The target is the MrpR C-terminal catalytic domain-containing protein from Bacillus.

Target sequence: METFLYTLVSYIDWSIANGVTKGSNNLARLIRTNDLLSCIDSSVKLYITKNELEKMCSELINAQDRALFRLLFEGILGFEASELTSLTRSDIEKALNNNNMLTVRDTKFGERTISVDKVTLQDCLEANRQTEYKPLNGKPGLRKPFISLAENEYVIKTKQTNASGQGQTSRSVISASVRNLKEIFGFPFLRPMGIVKSGLLYEGFKLVLIGEELNRKALNKIYEDRQVRTIDLNQKIVSDRREFLNEEIIKKYYAEELEQEGKSL

Starting nanobody sequence: QLQLVESGGGLVQAGGSMRLSCAASGSLGFPIMGWHRQAPGKQRELVAAINFLQTGYDDSVKGRFTISRDNTKNTVYLQMNSLKVEDTAVYYCARMDLGDGRELYWGQGTQVTVSS

Modelled complex:
Amino acid sequence: METFLYTLVSYIDWSIANGVTKGSNNLARLIRTNDLLSCIDSSVKLYITKNELEKMCSELINAQDRALFRLLFEGILGFEASELTSLTRSDIEKALNNNNMLTVRDTKFGERTISVDKVTLQDCLEANRQTEYKPLNGKPGLRKPFISLAENEYVIKTKQTNASGQGQTSRSVISASVRNLKEIFGFPFLRPMGIVKSGLLYEGFKLVLIGEELNRKALNKIYEDRQVRTIDLNQKIVSDRREFLNEEIIKKYYAEELEQEGKSL
Amino acid sequence: QLQLVESGGGLVQAGGSMRLSCAASGSLGFPIMGWHRQAPGKQRELVAAINFLQTGYDDSVKGRFTISRDNTKNTVYLQMNSLKVEDTAVYYCARMDLGDGRELYWGQGTQVTVSS
């Protein structure tokens, strides 16, 4: 199915780029707007590297967006995004005072405590302190150049409204925020789970970098260290290894980093 | 209103190099941008595209052309090396926003002429 869709899109893009229609109708407009996407996306990019995460975060002016992006990369999501929606300033402060060990809460699987990067905790504090959000990363000319954020204990916050600005955010707001990141970066396949998997891919890369084989024992350790919660861990490890968490995918995404380390001895 | 302004075109000998620029007025962010070209009597064809992390090229220019972006200037470049007479065309800058409308914006074009 994906190969067929890519082939059809490519054919339609050639027709539009060649000026077959001047008038506008819904199909012809859609075909013309997809030619650039087809060119970029000749090889679907589902994951981001650690260096790419840092580059993208360095361009994000809202701490809300940086915190969300980094938390997802740390593997923090949970059932119905509950690990994100329930995360508070107090959780972050406790982690900073405990060697960056962050406790998160999932409505389905309960608490877990994991090691996170200090920069993730720092962006979370900035996100909690953020009072104004600049839509589309501060795009000029917007009729509404900022949105007031709720002032409460949560890291990921809602906009301030009459009725809904006082409580936790929701999964739908989390999903919308990632869609906005997709738009900001022109990145059509950016998804919450794709960012989470990118973090696991980075853990696998670190093992490959020090010469360890990425076998079942190694994956068990990655998942143990992150306290990954699932109904059937063995099945998840088999599935993830087949899909993305393997040396072939790591070499594809981390080729440049692997070459640099070989050069340095 | 968003405008795309191309510059850098002109006359160059075969085997030579040229750099095209496309400055976007008032734009922030990293939309998909690219270059198309149209030779006399031929249809407009996609040459190269870029987003924040990725680039893509038509097979006819791969290895010779490089698209890049300077985020501080809101400008996209097309470095064209080892130019051939077949590269003679009007080159158009394009921008696509991935929002609900998926609007495509075009520049006025800049002429590139490669002489033998």

Every structure here is computed, and every effect on binding is judged from those models rather than measured.

We begin with p.Asn51Val in the binder's CDR2, numbering each chain sequentially, and it is predicted to destabilize the complex severely. Asn51 rests against the target's Ile40 and Gly186 and hydrogen-bonds to the backbone of that glycine. With valine, the binder has no reliable placement. A valine side chain cannot form hydrogen bonds, so losing this polar anchor is a plausible cause. We keep the asparagine.

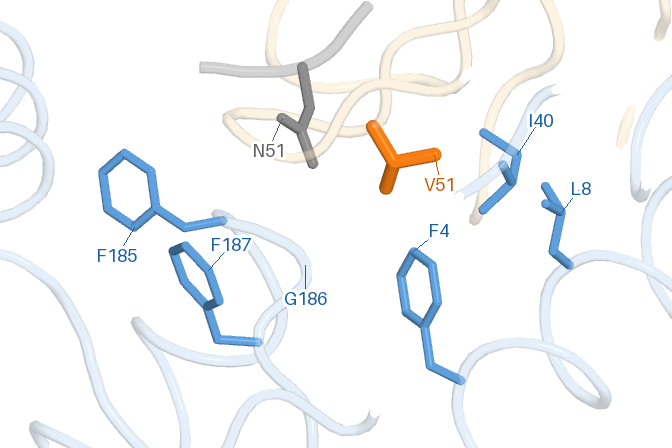
Here is p.Asn51Val, old side chain in gray and new in orange, with target residues including Ile40, Gly186 and Phe187 in blue. Each close-up shows one of several predicted models, with close polar atoms joined by dashes; the text counts only contacts that most of the models share.

Round two, p.Met33Val in CDR1, is predicted to be harmful. Met33 only grazes the target's Leu36, yet the valine variant yields no trustworthy arrangement of the two proteins. The contacts don't explain this, although methionine may help support the binder's own structure. Met33 stays.

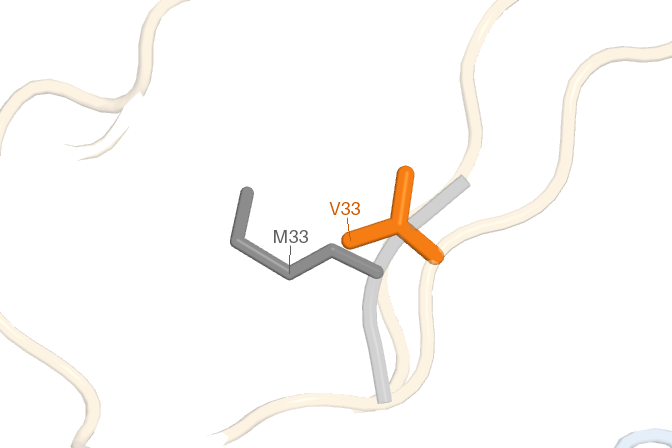
This is p.Met33Val, with no target residue near enough to be drawn.

Next comes p.Gln54Ile in CDR2, which is predicted to be very harmful. Gln54 lies against the target's Ile40, Lys45 and Phe187, and with isoleucine the docking becomes uncertain. That patch is part hydrophobic and part charged, so it may suit a flexible side chain with a polar tip better than a stiff, branched hydrocarbon. The starting sequence remains the best design so far.

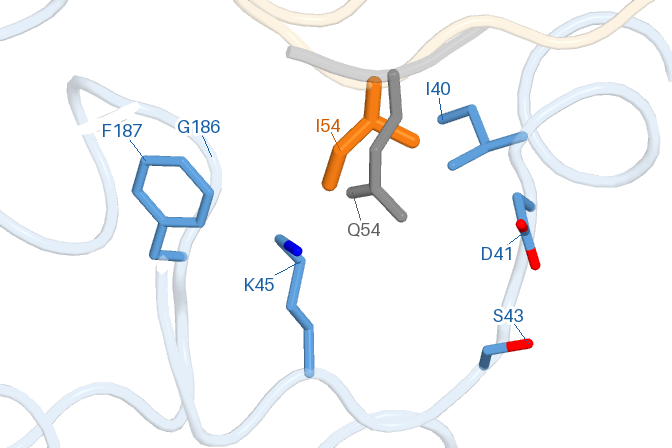
Target residues around p.Gln54Ile include Ile40, Lys45 and Phe187.

What about p.Phe52Ile, in the same loop? It is predicted to destabilize the complex greatly. Phe52 meets the target's Lys55, Met56, Glu59 and Phe185, and its backbone hydrogen-bonds to the backbone of Phe185. The isoleucine variant cannot be placed with confidence. Presumably the broad ring covers the methionine, the target's ring and the carbon stems of the charged residues in a way that isoleucine cannot. We keep the ring.

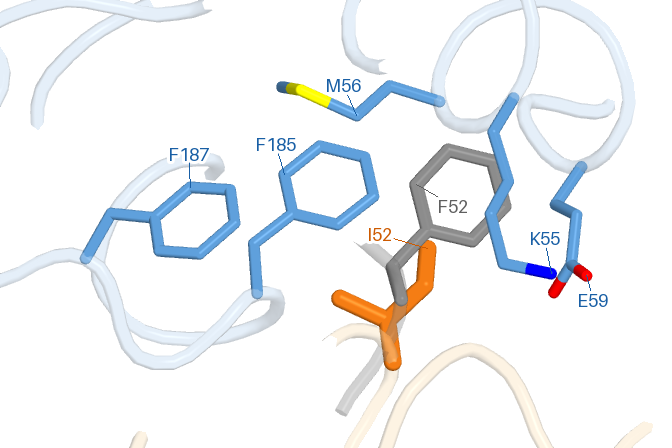
We see p.Phe52Ile beside the target's Lys55, Met56, Glu59, Phe185 and Phe187.

Round five is p.Asn51Ala, and it is predicted to be strongly harmful. In place of asparagine's contacts with the target's Ile40 and Gly186, we again get no dependable complex. Alanine is small and unbranched, so valine's shape cannot account for both results. Both replacements remove the amide, which strengthens the inference that its hydrogen bond matters. Asn51 stays.

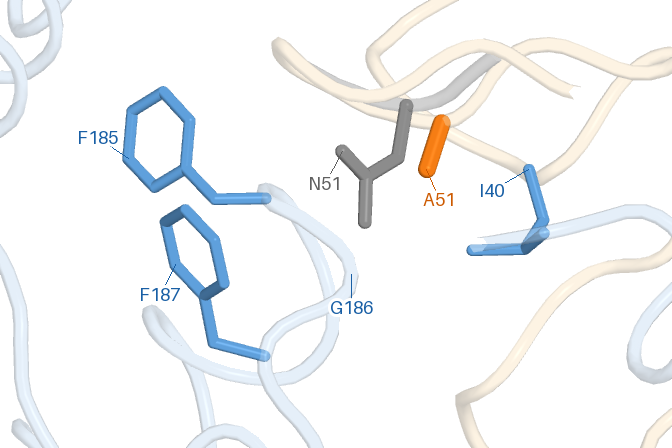
The replacement p.Asn51Ala appears with the target's Ile40, Phe185, Gly186 and Phe187.

Moving to CDR3, p.Gly99Asp is predicted to be harmless, with no real gain. Gly99 just brushes the target's Glu183. Aspartate makes fuller contact with it, but brings two negative charges together, and the effects may offset each other. Elsewhere, the binder's Gln54 loses touch with the target's Phe187. We do not carry this replacement forward.

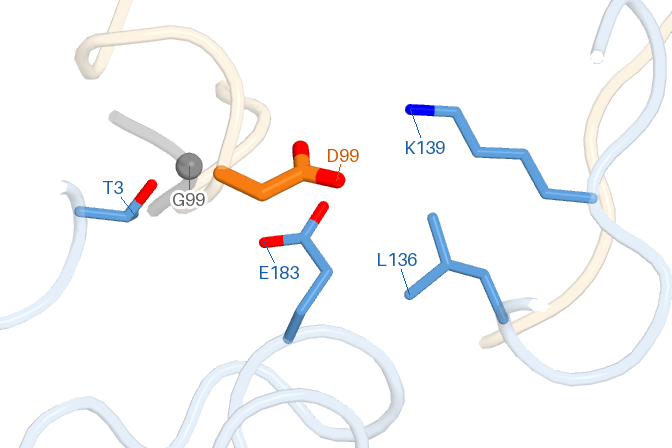
Around p.Gly99Asp are the target's Thr3, Leu136, Lys139 and Glu183.

Also in CDR3, p.Asp97Pro is predicted to destabilize the complex badly. Asp97 has no consistent contact with the target at this stage, so lost contacts cannot tell us why the proline variant has no convincing placement. Proline restricts the backbone and removes its amide hydrogen. It may therefore distort the loop between the binder's Met96 and Leu98, both of which do touch the target. We retain aspartate.

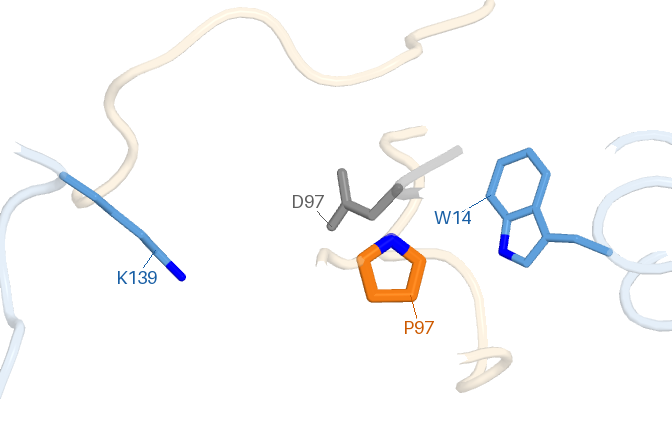
This view shows p.Asp97Pro with the target's Trp14 and Lys139.

Round eight brings p.Phe30Val in CDR1, predicted to be highly harmful. Phe30 leans on the target's Glu59 and Phe185 and shares a backbone hydrogen bond with its Ile184. With valine, the model settles on no credible binding mode. Notice that the binder's Phe52 touches the same glutamate and phenylalanine. Both rings seem to supply a reach and surface that smaller, branched side chains lack. We still hold the starting sequence.

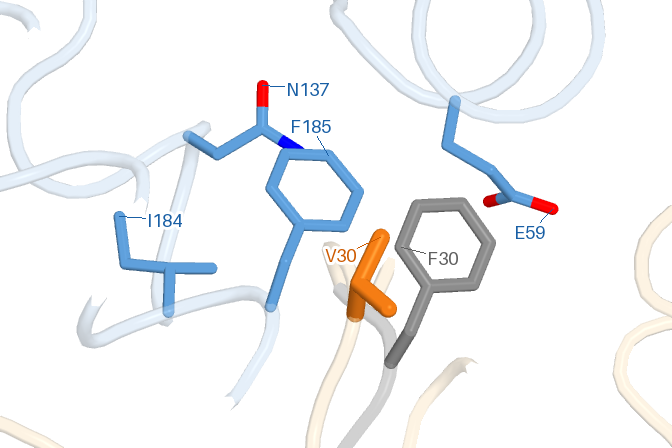
The target's Glu59, Asn137, Ile184 and Phe185 are drawn around p.Phe30Val.

With p.Ile50Val in CDR2, the stability of the complex is predicted to stay about the same. Either side chain only skims the target's Ile40, so the extra carbon apparently contributes little. The binder's Asp97 gains a salt bridge to the target's Lys139, while its Gln54 comes away from the target's Phe187. We stay with isoleucine.

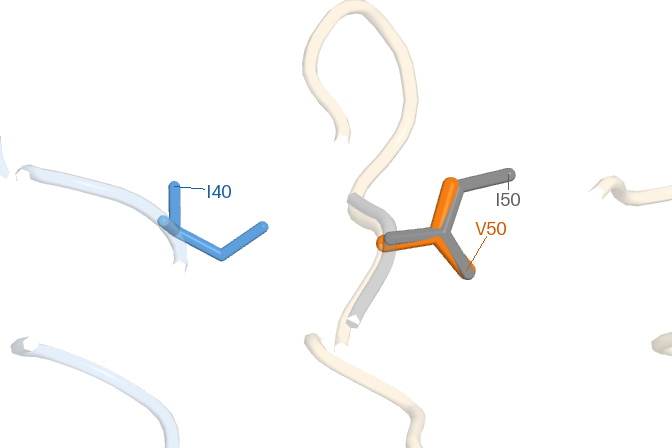
Here p.Ile50Val is shown next to the target's Ile40.

Round ten, p.Ile32Leu in CDR1, is predicted to be neither helpful nor harmful. Ile32 touches the target's Leu36, Leu37, Ile40 and Gly186, and leucine keeps only Leu36 and Ile40. The binder's Asp97 also ends up near the similarly charged Glu183 of the target, and Gln54 again loses its contact with the target's Phe187. This position seems to accept another hydrophobic shape of the same size, but the best design so far is unchanged.

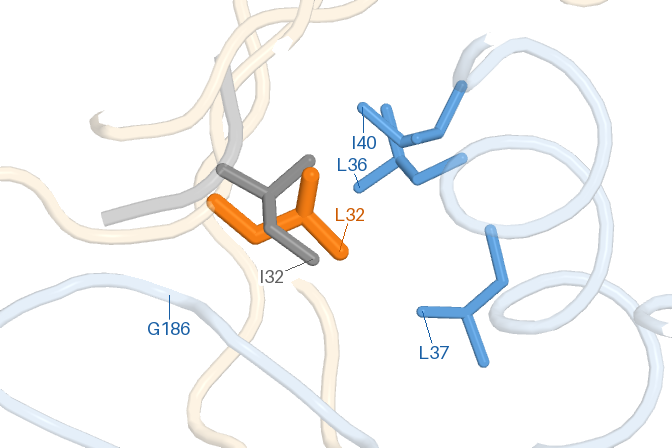
We see p.Ile32Leu among the target's Leu36, Leu37, Ile40 and Gly186.

Now take p.Leu28Gly, also in CDR1, which is predicted to stabilize the complex. Leu28 presses against a target loop at Gly138, Lys139 and Pro140. Glycine makes only glancing contact along that loop, from Leu136 to Lys139, and the binder's Phe30 gains packing against the target's Ile184. So removing a contact can be useful. Perhaps leucine is an awkward fit against this fairly polar loop, or glycine's flexibility lets Phe30 settle more closely. The Gly28 variant becomes the best design so far.

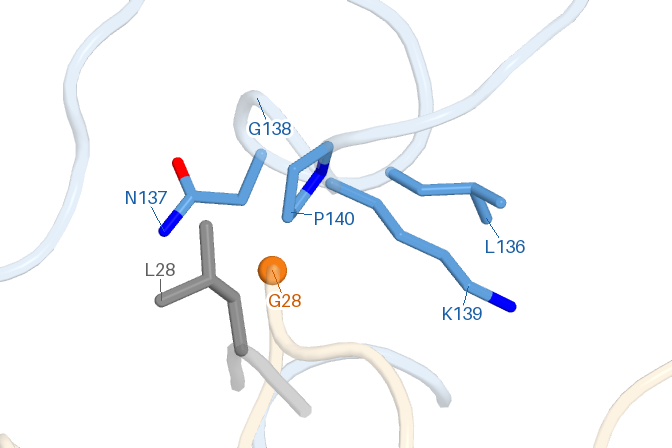
The replacement p.Leu28Gly is shown beside the target's Leu136, Asn137, Gly138, Lys139 and Pro140.

On that background, p.Arg102Leu in CDR3 is predicted to be harmless, though no better. Arg102 has no regular partner on the target, while leucine lightly touches the target's Tyr11. The binder also shifts: its Ile32 and Leu46 leave the target's Leu36, and its Ala49 leaves the target's Cys39. The added hydrophobic group seems to find little to bury itself against, and we keep arginine.

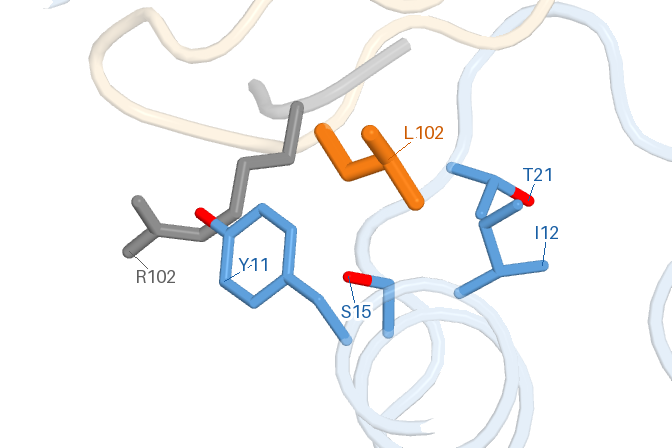
With the old binder laid onto the new pose, p.Arg102Leu appears near the target's Tyr11, Ile12, Ser15 and Thr21.

In round thirteen, p.Ala49Leu in CDR2 is predicted to leave the complex about as stable as before. Ala49 sits against the target's Leu36, Cys39 and Ile40, whereas leucine makes no lasting contact and the binder repositions. The binder's Leu53 picks up the target's Met56, but its Phe30, Ile32 and Gln54 lose their packing against the target's Ile184, Leu36 and Ile40, respectively. Leucine may be too large to lie where alanine does against this helix. Ala49 stays.

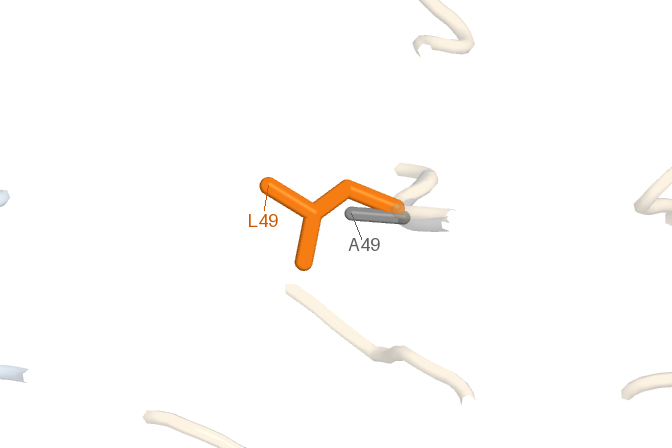
This is p.Ala49Leu, with the old binder laid onto the new pose and no target residue close enough to draw.

Further along CDR2, p.Leu53Ser is predicted to be severely harmful. Leu53 contacts the target's Glu52 and Phe187, and with serine the binder's position is no longer well defined. A short, polar side chain probably cannot replace leucine's hydrophobic cover of the target's ring. We keep leucine.

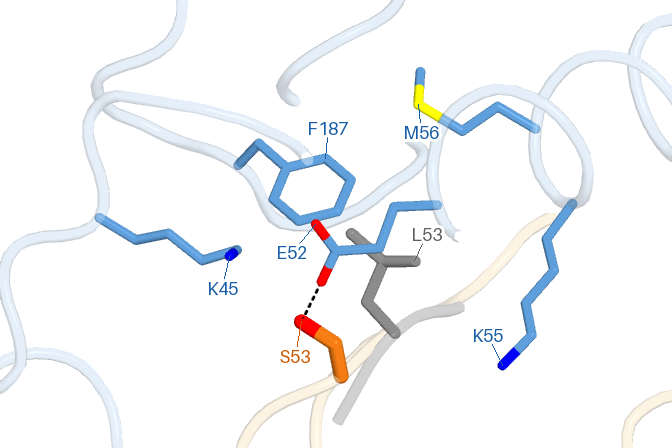
Target residues drawn around p.Leu53Ser include Glu52, Met56 and Phe187.

Then p.Met96Leu, in CDR3, is predicted to be very helpful. In the best design so far, Met96 touches the target's Leu36 and Leu37. Leucine keeps both and adds Thr33, which methionine also reaches in the starting design. The binder's Leu104 now meets the target's Arg29 and Arg32, and its framework residue Trp106 joins in against Arg32. Meanwhile, the binder's Phe30 and Ile32 give up packing against the target's Ile184 and Leu36, respectively. Leucine is shorter and less flexible than methionine, and it may seat CDR3 more snugly along this helical surface. We carry it forward.

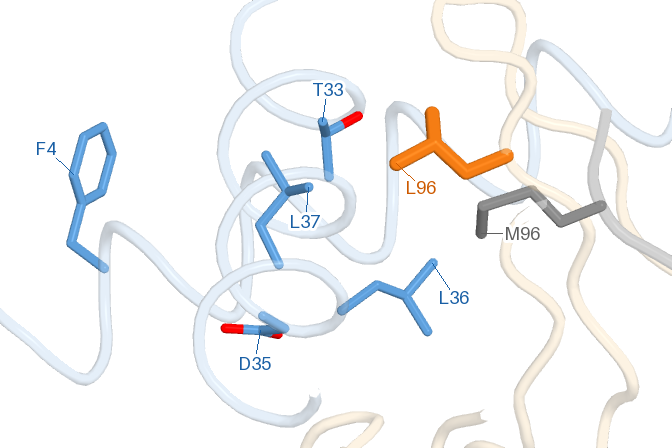
Here is p.Met96Leu with target residues including Thr33, Leu36 and Leu37.

The best design overall is p.Leu28Gly/p.Met96Leu. It is predicted to form a far more stable complex than the starting nanobody, although confidence in its modelled interface is only moderate.

Final sequence: QLQLVESGGGLVQAGGSMRLSCAASGSGGFPIMGWHRQAPGKQRELVAAINFLQTGYDDSVKGRFTISRDNTKNTVYLQMNSLKVEDTAVYYCARLDLGDGRELYWGQGTQVTVSS

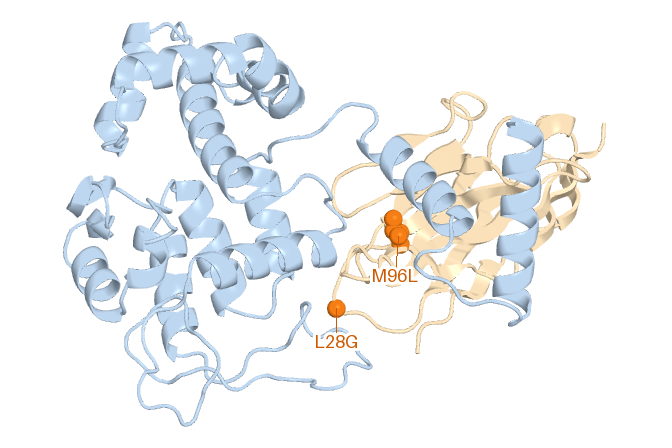
The whole final complex has the target in pale blue, the binder in pale orange and the side chains that differ from the start as orange spheres.

So what does this target want from a binder? Around the target's Ile184 to Phe187 and the helix running through Glu52 to Glu59, the predictions favor aromatic rings at binder positions 30 and 52 and a hydrophobic leucine at 53. They also favor two amides on the binder: Asn51, bonded to the backbone of the target's Gly186, and Gln54, beside the target's Ile40 and Lys45. Against the target's Thr33, Leu36 and Leu37, they prefer leucine to methionine at binder position 96, with Leu104 and Trp106 extending the interface to the target's Arg32. At binder position 28, they prefer glycine to leucine.

Binder positions 32, 49, 50, 99 and 102 each tolerate the one replacement tried, without predicted gain. The models argue against trading either ring for a smaller branched side chain, removing either amide, or making position 53 small and polar. They also disfavor valine at 33 and proline at 97, so a residue with little direct contact is not necessarily free to change.